# Nanobody design against a Desulfobulbaceae response regulator

Target, a response regulator from Desulfobulbaceae (possibly a single domain): MLKILVVDDDAANCLLLRAHLENYGKSEIADNGEEALEAVKHSLDIGEPYDLICLDIMMPMMDGNETLRNIRDMEEDAKNSGISQSPSKIIMTTALGDIKTVFESYDNLCDAYLQKPIKKAALLKALVELKLIHNANKPQTK

Starting nanobody, numbered sequentially: QVQLVETGGGLVQPGGSLRLSCTASGFTLYNYNTTWYRQAPGKQRELVAVIFAFDLGTNYTDSVRGRFTISRDNTKNMVYLQMNSLKPEDTAVYYCNVPRLGSWGQGTQVTVSS

A model of the two together, with the target as the first chain:
Amino acid sequence: MLKILVVDDDAANCLLLRAHLENYGKSEIADNGEEALEAVKHSLDIGEPYDLICLDIMMPMMDGNETLRNIRDMEEDAKNSGISQSPSKIIMTTALGDIKTVFESYDNLCDAYLQKPIKKAALLKALVELKLIHNANKPQTK
Amino acid sequence: QVQLVETGGGLVQPGGSLRLSCTASGFTLYNYNTTWYRQAPGKQRELVAVIFAFDLGTNYTDSVRGRFTISRDNTKNMVYLQMNSLKPEDTAVYYCNVPRLGSWGQGTQVTVSS
Repeated sequence: MLKILVVDDDAANCLLLRAHLENYGKSEIADNGEEALEAVKHSLDIGEPYDLICLDIMMPMMDGNETLRNIRDMEEDAKNSGISQSPSKIIMTTALGDIKTVFESYDNLCDAYLQKPIKKAALLKALVELKLIHNANKPQTK
Repeated sequence: QVQLVETGGGLVQPGGSLRLSCTASGFTLYNYNTTWYRQAPGKQRELVAVIFAFDLGTNYTDSVRGRFTISRDNTKNMVYLQMNSLKPEDTAVYYCNVPRLGSWGQGTQVTVSS
């Protein structure tokens, strides 16, 4: 069971992602970057880091790129303080037409990108490719 | 050794088509985002298209949306840029790039001229 954080200022996107992920883990929701940072800090403080963070790029105030950088900084600080754990897998979500902002997300800091609207099949494929769930797909003969 | 090689550039009339290829060696393109950039003389390099790792999606700059298609052939470890309805404004050197690896090709010239 994965510990999951969904970060998006649009409640419909949060509910969609929670529904897609309901069989794989418990999804907590943050509706802005500051709430996301508070949630990540708390998870690290109690020794229960998130396995997966789905992070929207286009958010008001603190966008996804800034949020991503701050999360990675927090994870590094926790590691240096003696909390030995793997970084969270971070999937950035982006709208069609936001190409310039896609690579402002510091591509070397996140693990994957998904384009909105997030289709369940694409999300689950990303989870398999990131080794968060094993390939339990059933062969479909033709 | 990580290496990217672009091919497929050339001279074409307005309204024509070209298909650019980017061949990778030393790593598997499927696992990375791959981009096409272009740079016209005296201009800054501009992002044209991206295909996301794991075939999770694509995106395009507005000036090429609907005319260009980025794709990947995972068996050949190649990324393509299919360019249709070419305009003189598309004249540039086109580069493929894998941003996470800091890897760039040498570029291929595309010239759209009557």

All structures and shifts in binding are computed predictions, untested by measurement.

Round 1. For p.Tyr30Phe/p.Asn33Met, the predicted outcome is a large loss of affinity. In the starting binder's CDR1, Tyr30 hydrogen-bonds to target Glu129, while Asn33 bonds to target Asp107 and rests against Phe103 and Tyr113. Neither replacement keeps the polar group, and no reliable pose emerges. The starting design stays.

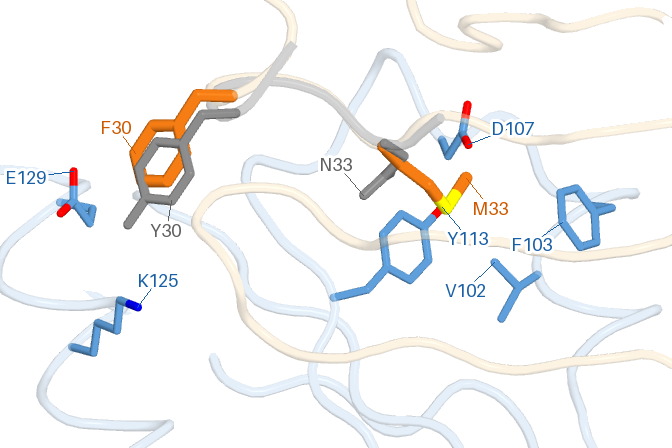
p.Tyr30Phe/p.Asn33Met near target Phe103, Asp107 and Glu129, with old side chains gray, new ones orange and target residues blue. Here and below, any dashes link polar atoms that lie close in one sampled model; the text counts only contacts that most of the models share.

Round 2. The computed change in binding for p.Thr34Asn/p.Ala53Lys is an increase. In CDR2, Ala53 has no stable target contact, whereas the longer Lys53 hydrogen-bonds to the backbone of target Asp111 and lies against Ala112. Binder position 34 makes no lasting contact either way, so lysine is the likelier, though unproven, contributor. Both changes carry forward.

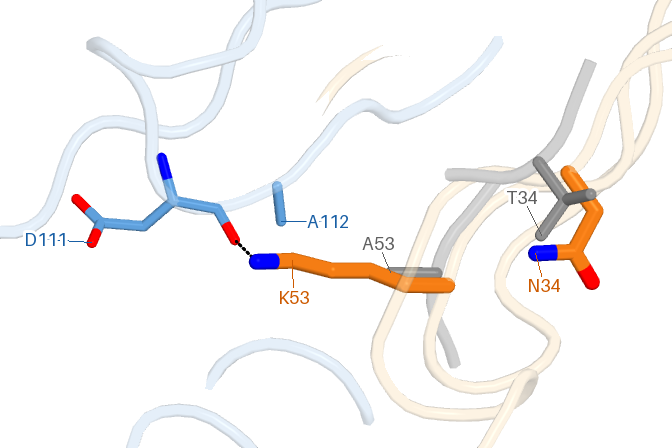
p.Thr34Asn/p.Ala53Lys with target Asp111 and Ala112.

Round 3. Once p.Lys53Ser/p.Asn59Gly is introduced, the nanobody is expected to bind much more weakly. The short Ser53 only grazes target Asp111 and Ala112, losing the hydrogen bond. In CDR2, Asn59 brushes target residues 94–97, Ile99 and Gln115, but glycine brushes only Ile99. Either loss could matter, and both changes are dropped.

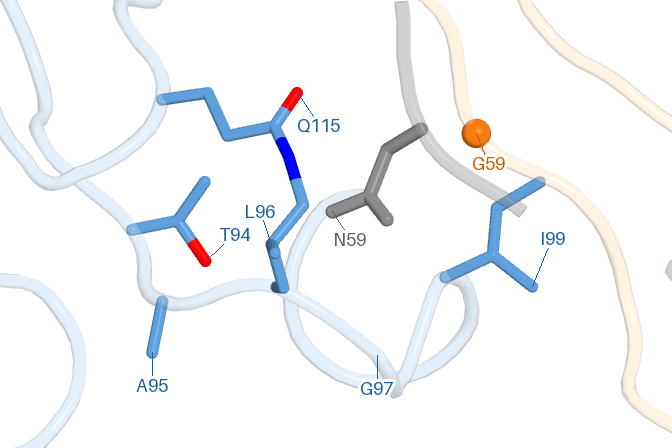
p.Asn59Gly beside target Leu96, Ile99 and Gln115.

Round 4. For p.Asn59Ser, the prediction is a large loss of affinity, with no dependable pose. The binder's Asn59 touches the target too lightly for its contacts to explain this, though its amide may support the local structure. Asparagine stays.

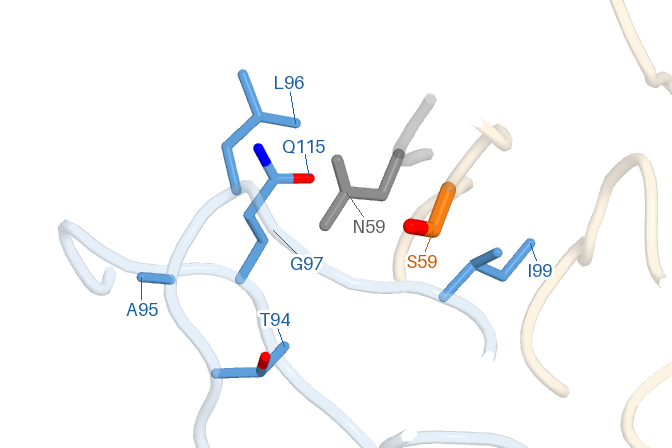
p.Asn59Ser beside target Ala95, Leu96, Ile99 and Gln115.

Round 5. The modelled change in binding for p.Asn33Arg/p.Pro99Arg is a steep decrease. Binder Asn33 and CDR3 Pro99 both sit by target Phe103 and Asp107, the proline only loosely. Two long, positive side chains may crowd this spot despite the nearby acid, but the pose is too uncertain to tell. Neither is kept.

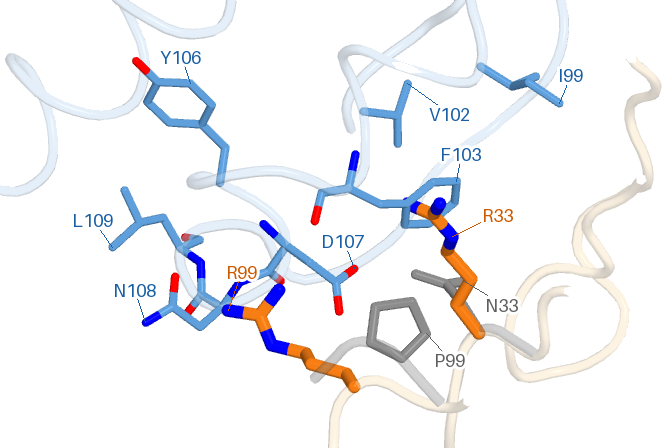
p.Asn33Arg/p.Pro99Arg overlaid on the earlier design's pose, near target Phe103, Tyr106 and Asp107.

Round 6. With p.Asn33Gln/p.Leu56Phe, the nanobody is predicted to become a far weaker binder. Its CDR2 Leu56 nestles among target Leu114, Ala122, Lys125 and Ala126, where a rigid ring may not fit. Glutamine also lengthens the binder side chain that bonds to target Asp107. No credible pose separates these effects, and both changes are discarded.

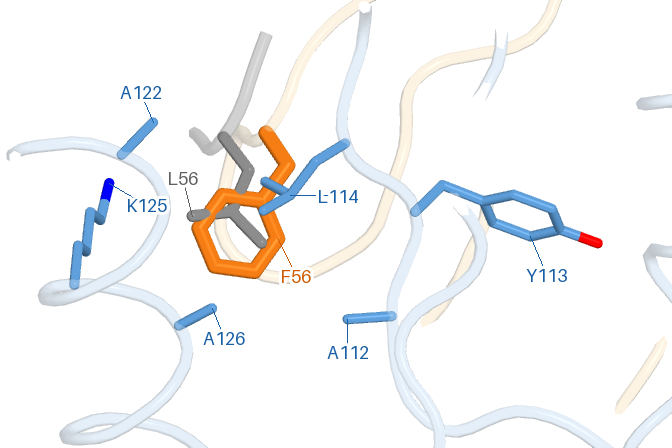
p.Leu56Phe among target Leu114, Ala122, Lys125 and Ala126.

Round 7. For p.Asn33Asp, the predicted outcome is a gain of affinity. The binder residue keeps its size and its contact with target Phe103, but switches its hydrogen bond from Asp107 to Tyr106. A carboxylate is a strong acceptor for a tyrosine hydroxyl, which plausibly explains the gain. This becomes the best design so far.

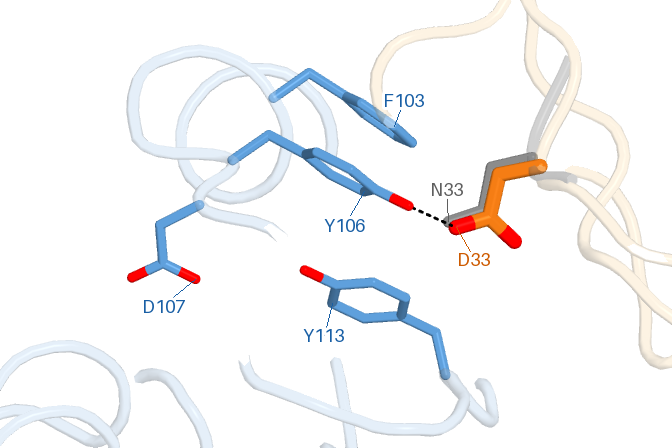
p.Asn33Asp with target Phe103, Tyr106 and Asp107.

Round 8. The computed change in binding for p.Asp55Gln/p.Thr58Tyr is a decrease. Binder position 55 only skims target Lys125 either way. The backbone bond from CDR2 Thr58 to target Gln115 disappears with tyrosine, perhaps because the ring shifts the chain. Binder Asn59 gains a bond to the backbone of target Ala95, apparently too little to compensate. The pair is dropped.

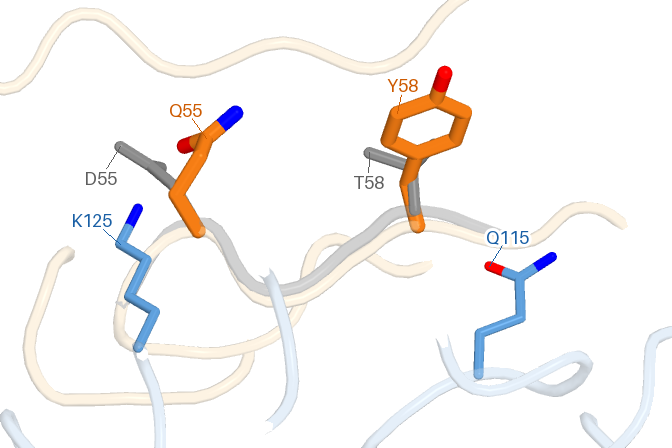
p.Asp55Gln/p.Thr58Tyr with target Gln115 and Lys125.

Round 9. Once p.Asp33Ile/p.Val50Trp is introduced, binding is expected to weaken greatly. Binder Ile33 touches target Phe103, Tyr106 and Tyr113 but cannot hydrogen-bond to Tyr106. In CDR2, Val50 contacts both target Ile99 and Phe103, while the bulkier tryptophan meets only Ile99. Added hydrophobic bulk seems a poor substitute for fit, and neither change stays.

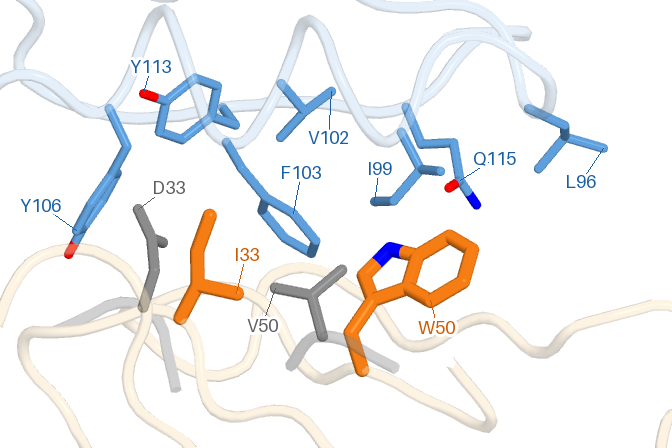
p.Asp33Ile/p.Val50Trp with target Ile99, Phe103, Tyr106 and Tyr113.

Round 10. For p.Phe54Trp, the prediction is essentially unchanged affinity. Either CDR2 aromatic lies against target Glu129 and Leu130 and bonds through its backbone to Lys125. Tryptophan adds contact with target Ala126, but binder Tyr30 loses its packing against Glu129, so the effects may cancel. Phe54 is retained.

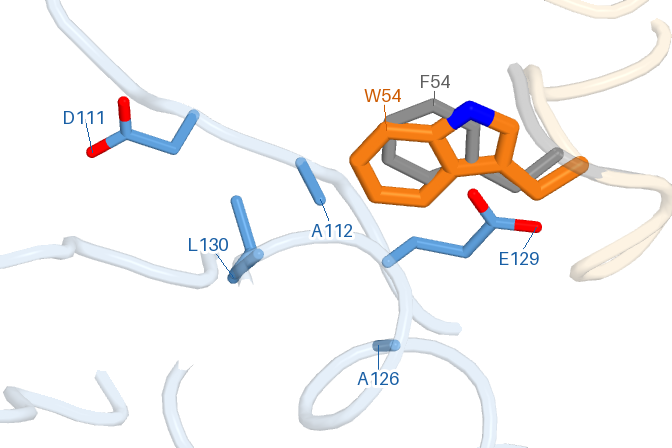
p.Phe54Trp against target Ala126, Glu129 and Leu130.

Round 11. The modelled change in binding for p.Thr35Pro/p.Phe52Ser is a decrease. In CDR2, Phe52 spans target Phe103 and Tyr113; serine hydrogen-bonds to Tyr113 but no longer reaches Phe103. Binder Pro35 touches target Phe103 as threonine does, yet may strain the backbone. The new bond seems not to offset these costs, and the pair is discarded.

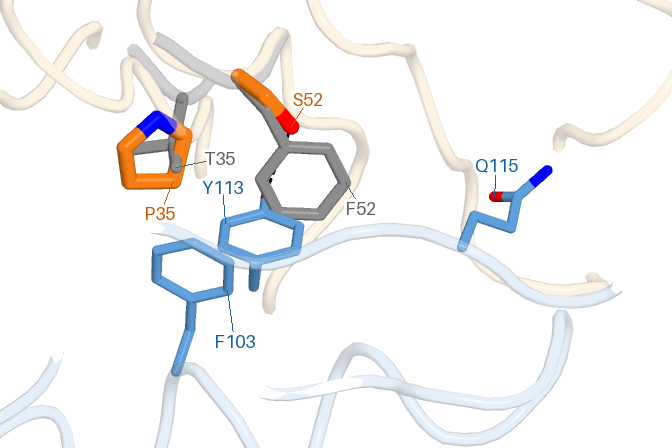
p.Thr35Pro/p.Phe52Ser with target Phe103 and Tyr113.

Round 12. With p.Phe52Trp/p.Arg100Ser, the nanobody is predicted to become a tighter binder. Its Trp52 keeps contact with target Phe103 and Tyr113, extends to Ile99 and Gln115, and hydrogen-bonds to Gln115. In CDR3, Ser100 preserves arginine's backbone bond to target Asn108 but not its packing. The broad indole with its NH donor is the likelier cause, though it is not tested alone. Both changes join the best design so far.

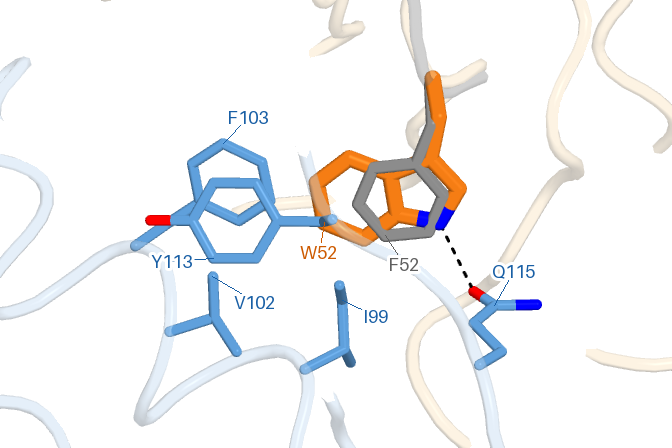
p.Phe52Trp among target Ile99, Phe103, Tyr113 and Gln115.

Round 13. For p.Tyr30Arg/p.Phe54Val, the predicted outcome is a large loss of affinity. Binder Arg30 replaces tyrosine's hydrogen bond and packing on target Glu129 with a salt bridge, but comes close to the like-charged Lys125. Binder Val54 loses phenylalanine's contact with target Leu130. Repulsion and poorer packing may both contribute, and neither change is kept.

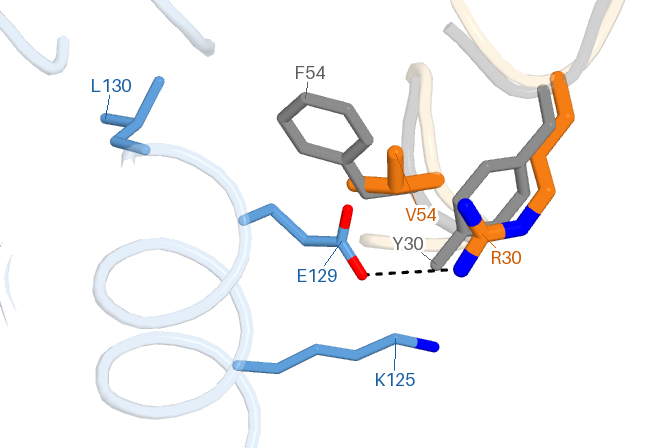
p.Tyr30Arg/p.Phe54Val with target Lys125, Glu129 and Leu130.

Round 14. The computed change in binding for p.Thr35Leu/p.Trp52Val is a sharp decrease. Binder Leu35 still meets target Phe103, but Val52 reaches only that residue, giving up Ile99, Tyr113 and Gln115. Binder Thr58 and Asn59 also lose contacts with target Gln115, suggesting that the large ring helps seat its neighbours. The pair is dropped.

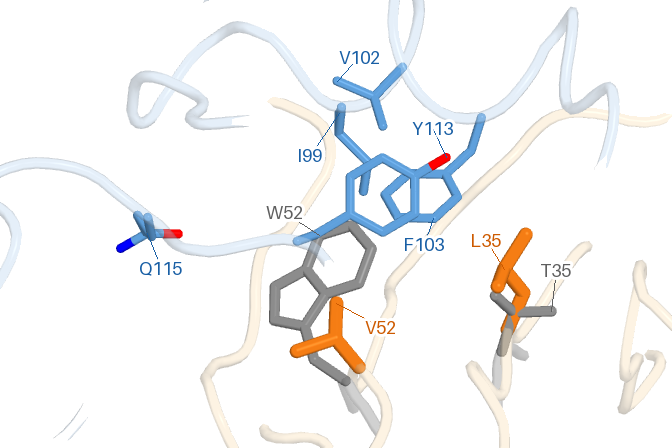
p.Thr35Leu/p.Trp52Val with target Ile99, Phe103, Tyr113 and Gln115.

Round 15. Once p.Phe54Asn/p.Pro99Ala is introduced, much weaker binding is expected, and no trustworthy pose is found. The binder loses the ring that covers target Glu129 and Leu130, along with the proline that now rests on target Phe103 and Tyr106 and probably stiffens CDR3. Both original residues stay.

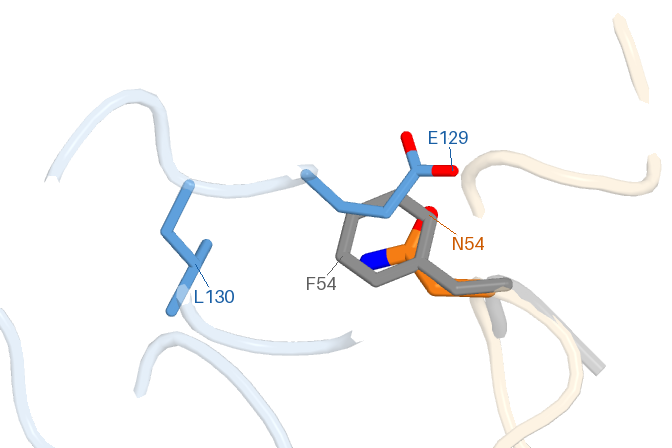
p.Phe54Asn overlaid on the earlier design's pose, beside target Glu129 and Leu130.

Round 16. For p.Asp33Asn/p.Trp52Phe, the prediction is a large loss of affinity. Binder Asn33 bonds to target Asp107 instead of Tyr106, and Phe52 gives up target Ile99 and Gln115. Binder Thr58 and Asn59 also lose their bonds to target Gln115 and Leu96, respectively, suggesting a wider loosening. Neither reversion is kept.

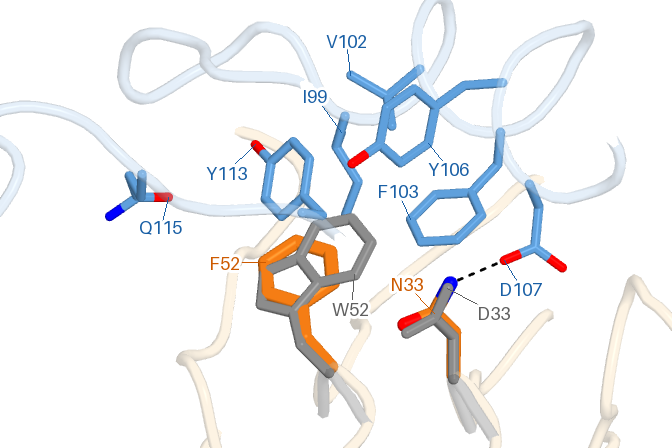
p.Asp33Asn/p.Trp52Phe with target Ile99, Tyr106, Asp107 and Gln115.

Round 17. The modelled change in binding for p.Thr35Ile/p.Phe54Ser is a large decrease. Binder Ile35 keeps the contact with target Phe103, but Ser54 loses Leu130 and the backbone bond to Lys125. Binder Trp52 also disengages from target Ile99 and Gln115, so either change may disturb the seating of CDR2. Both are discarded.

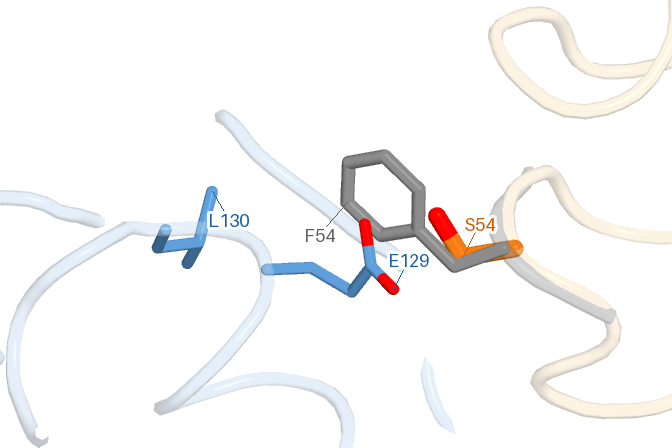
p.Phe54Ser beside target Glu129 and Leu130.

Round 18. With p.Asp33Asn alone, the nanobody is predicted to become a far weaker binder. Its Asn33 leaves target Tyr106 to bond with Asp107 and lean on Tyr113. Binder Pro99 also loses target Tyr106, and Trp52 loses packing on Ile99 and Gln115. As in round 7, the carboxylate appears to be the better anchor, and Asp33 stays.

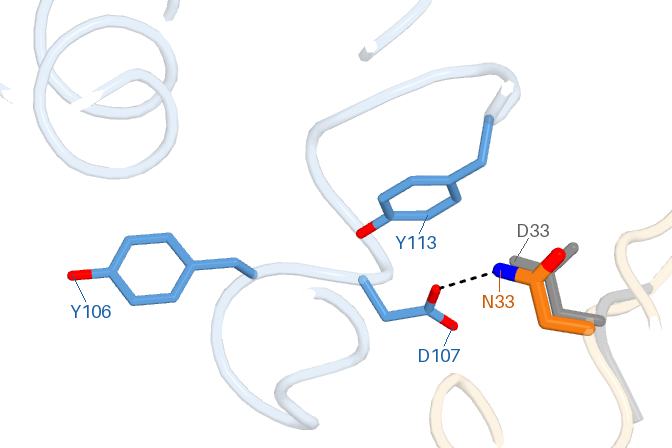
p.Asp33Asn with target Tyr106, Asp107 and Tyr113.

The best design overall comes from round 12 and carries p.Asn33Asp/p.Thr34Asn/p.Phe52Trp/p.Ala53Lys/p.Arg100Ser. It is predicted to bind far better than the starting nanobody, with a confidently modelled interface.

Final sequence: QVQLVETGGGLVQPGGSLRLSCTASGFTLYNYDNTWYRQAPGKQRELVAVIWKFDLGTNYTDSVRGRFTISRDNTKNMVYLQMNSLKPEDTAVYYCNVPSLGSWGQGTQVTVSS

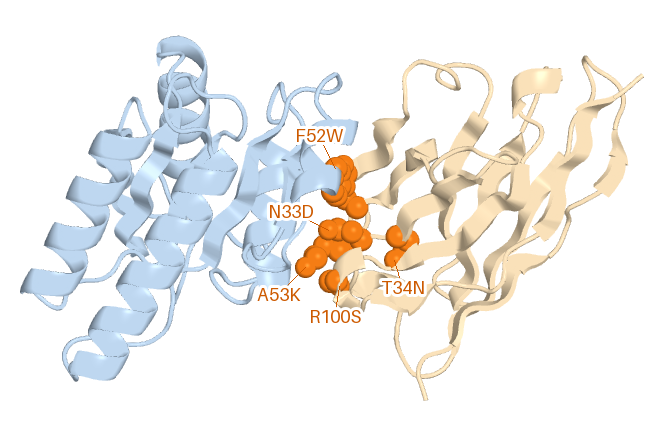
The whole final complex, with the target pale blue, the binder pale orange and side chains that differ from the start as orange spheres.

Against this target, the predictions favor close nonpolar packing on its helical Ile99 and Phe103, supplied by binder Thr35, Leu47, Val50, Pro99 and a tryptophan at 52 that also reaches target Tyr113 and Gln115. On the target's 122–130 helix, they favor binder Leu56, an aromatic at 54 (phenylalanine or tryptophan) and Tyr30 bonding to target Glu129. The favored polar anchors are binder Asp33 for target Tyr106, Lys53 for the Asp111 backbone, and Thr58 and Asn59 for Gln115.

They disfavor asparagine at binder position 33 and serine at 59, each tested alone. Less certainly, because these changes come in pairs, they disfavor small residues at 52–54, extra bulk at 33, 50, 56 and 58, replacing Thr35 or Pro99, and positive charge near target Lys125.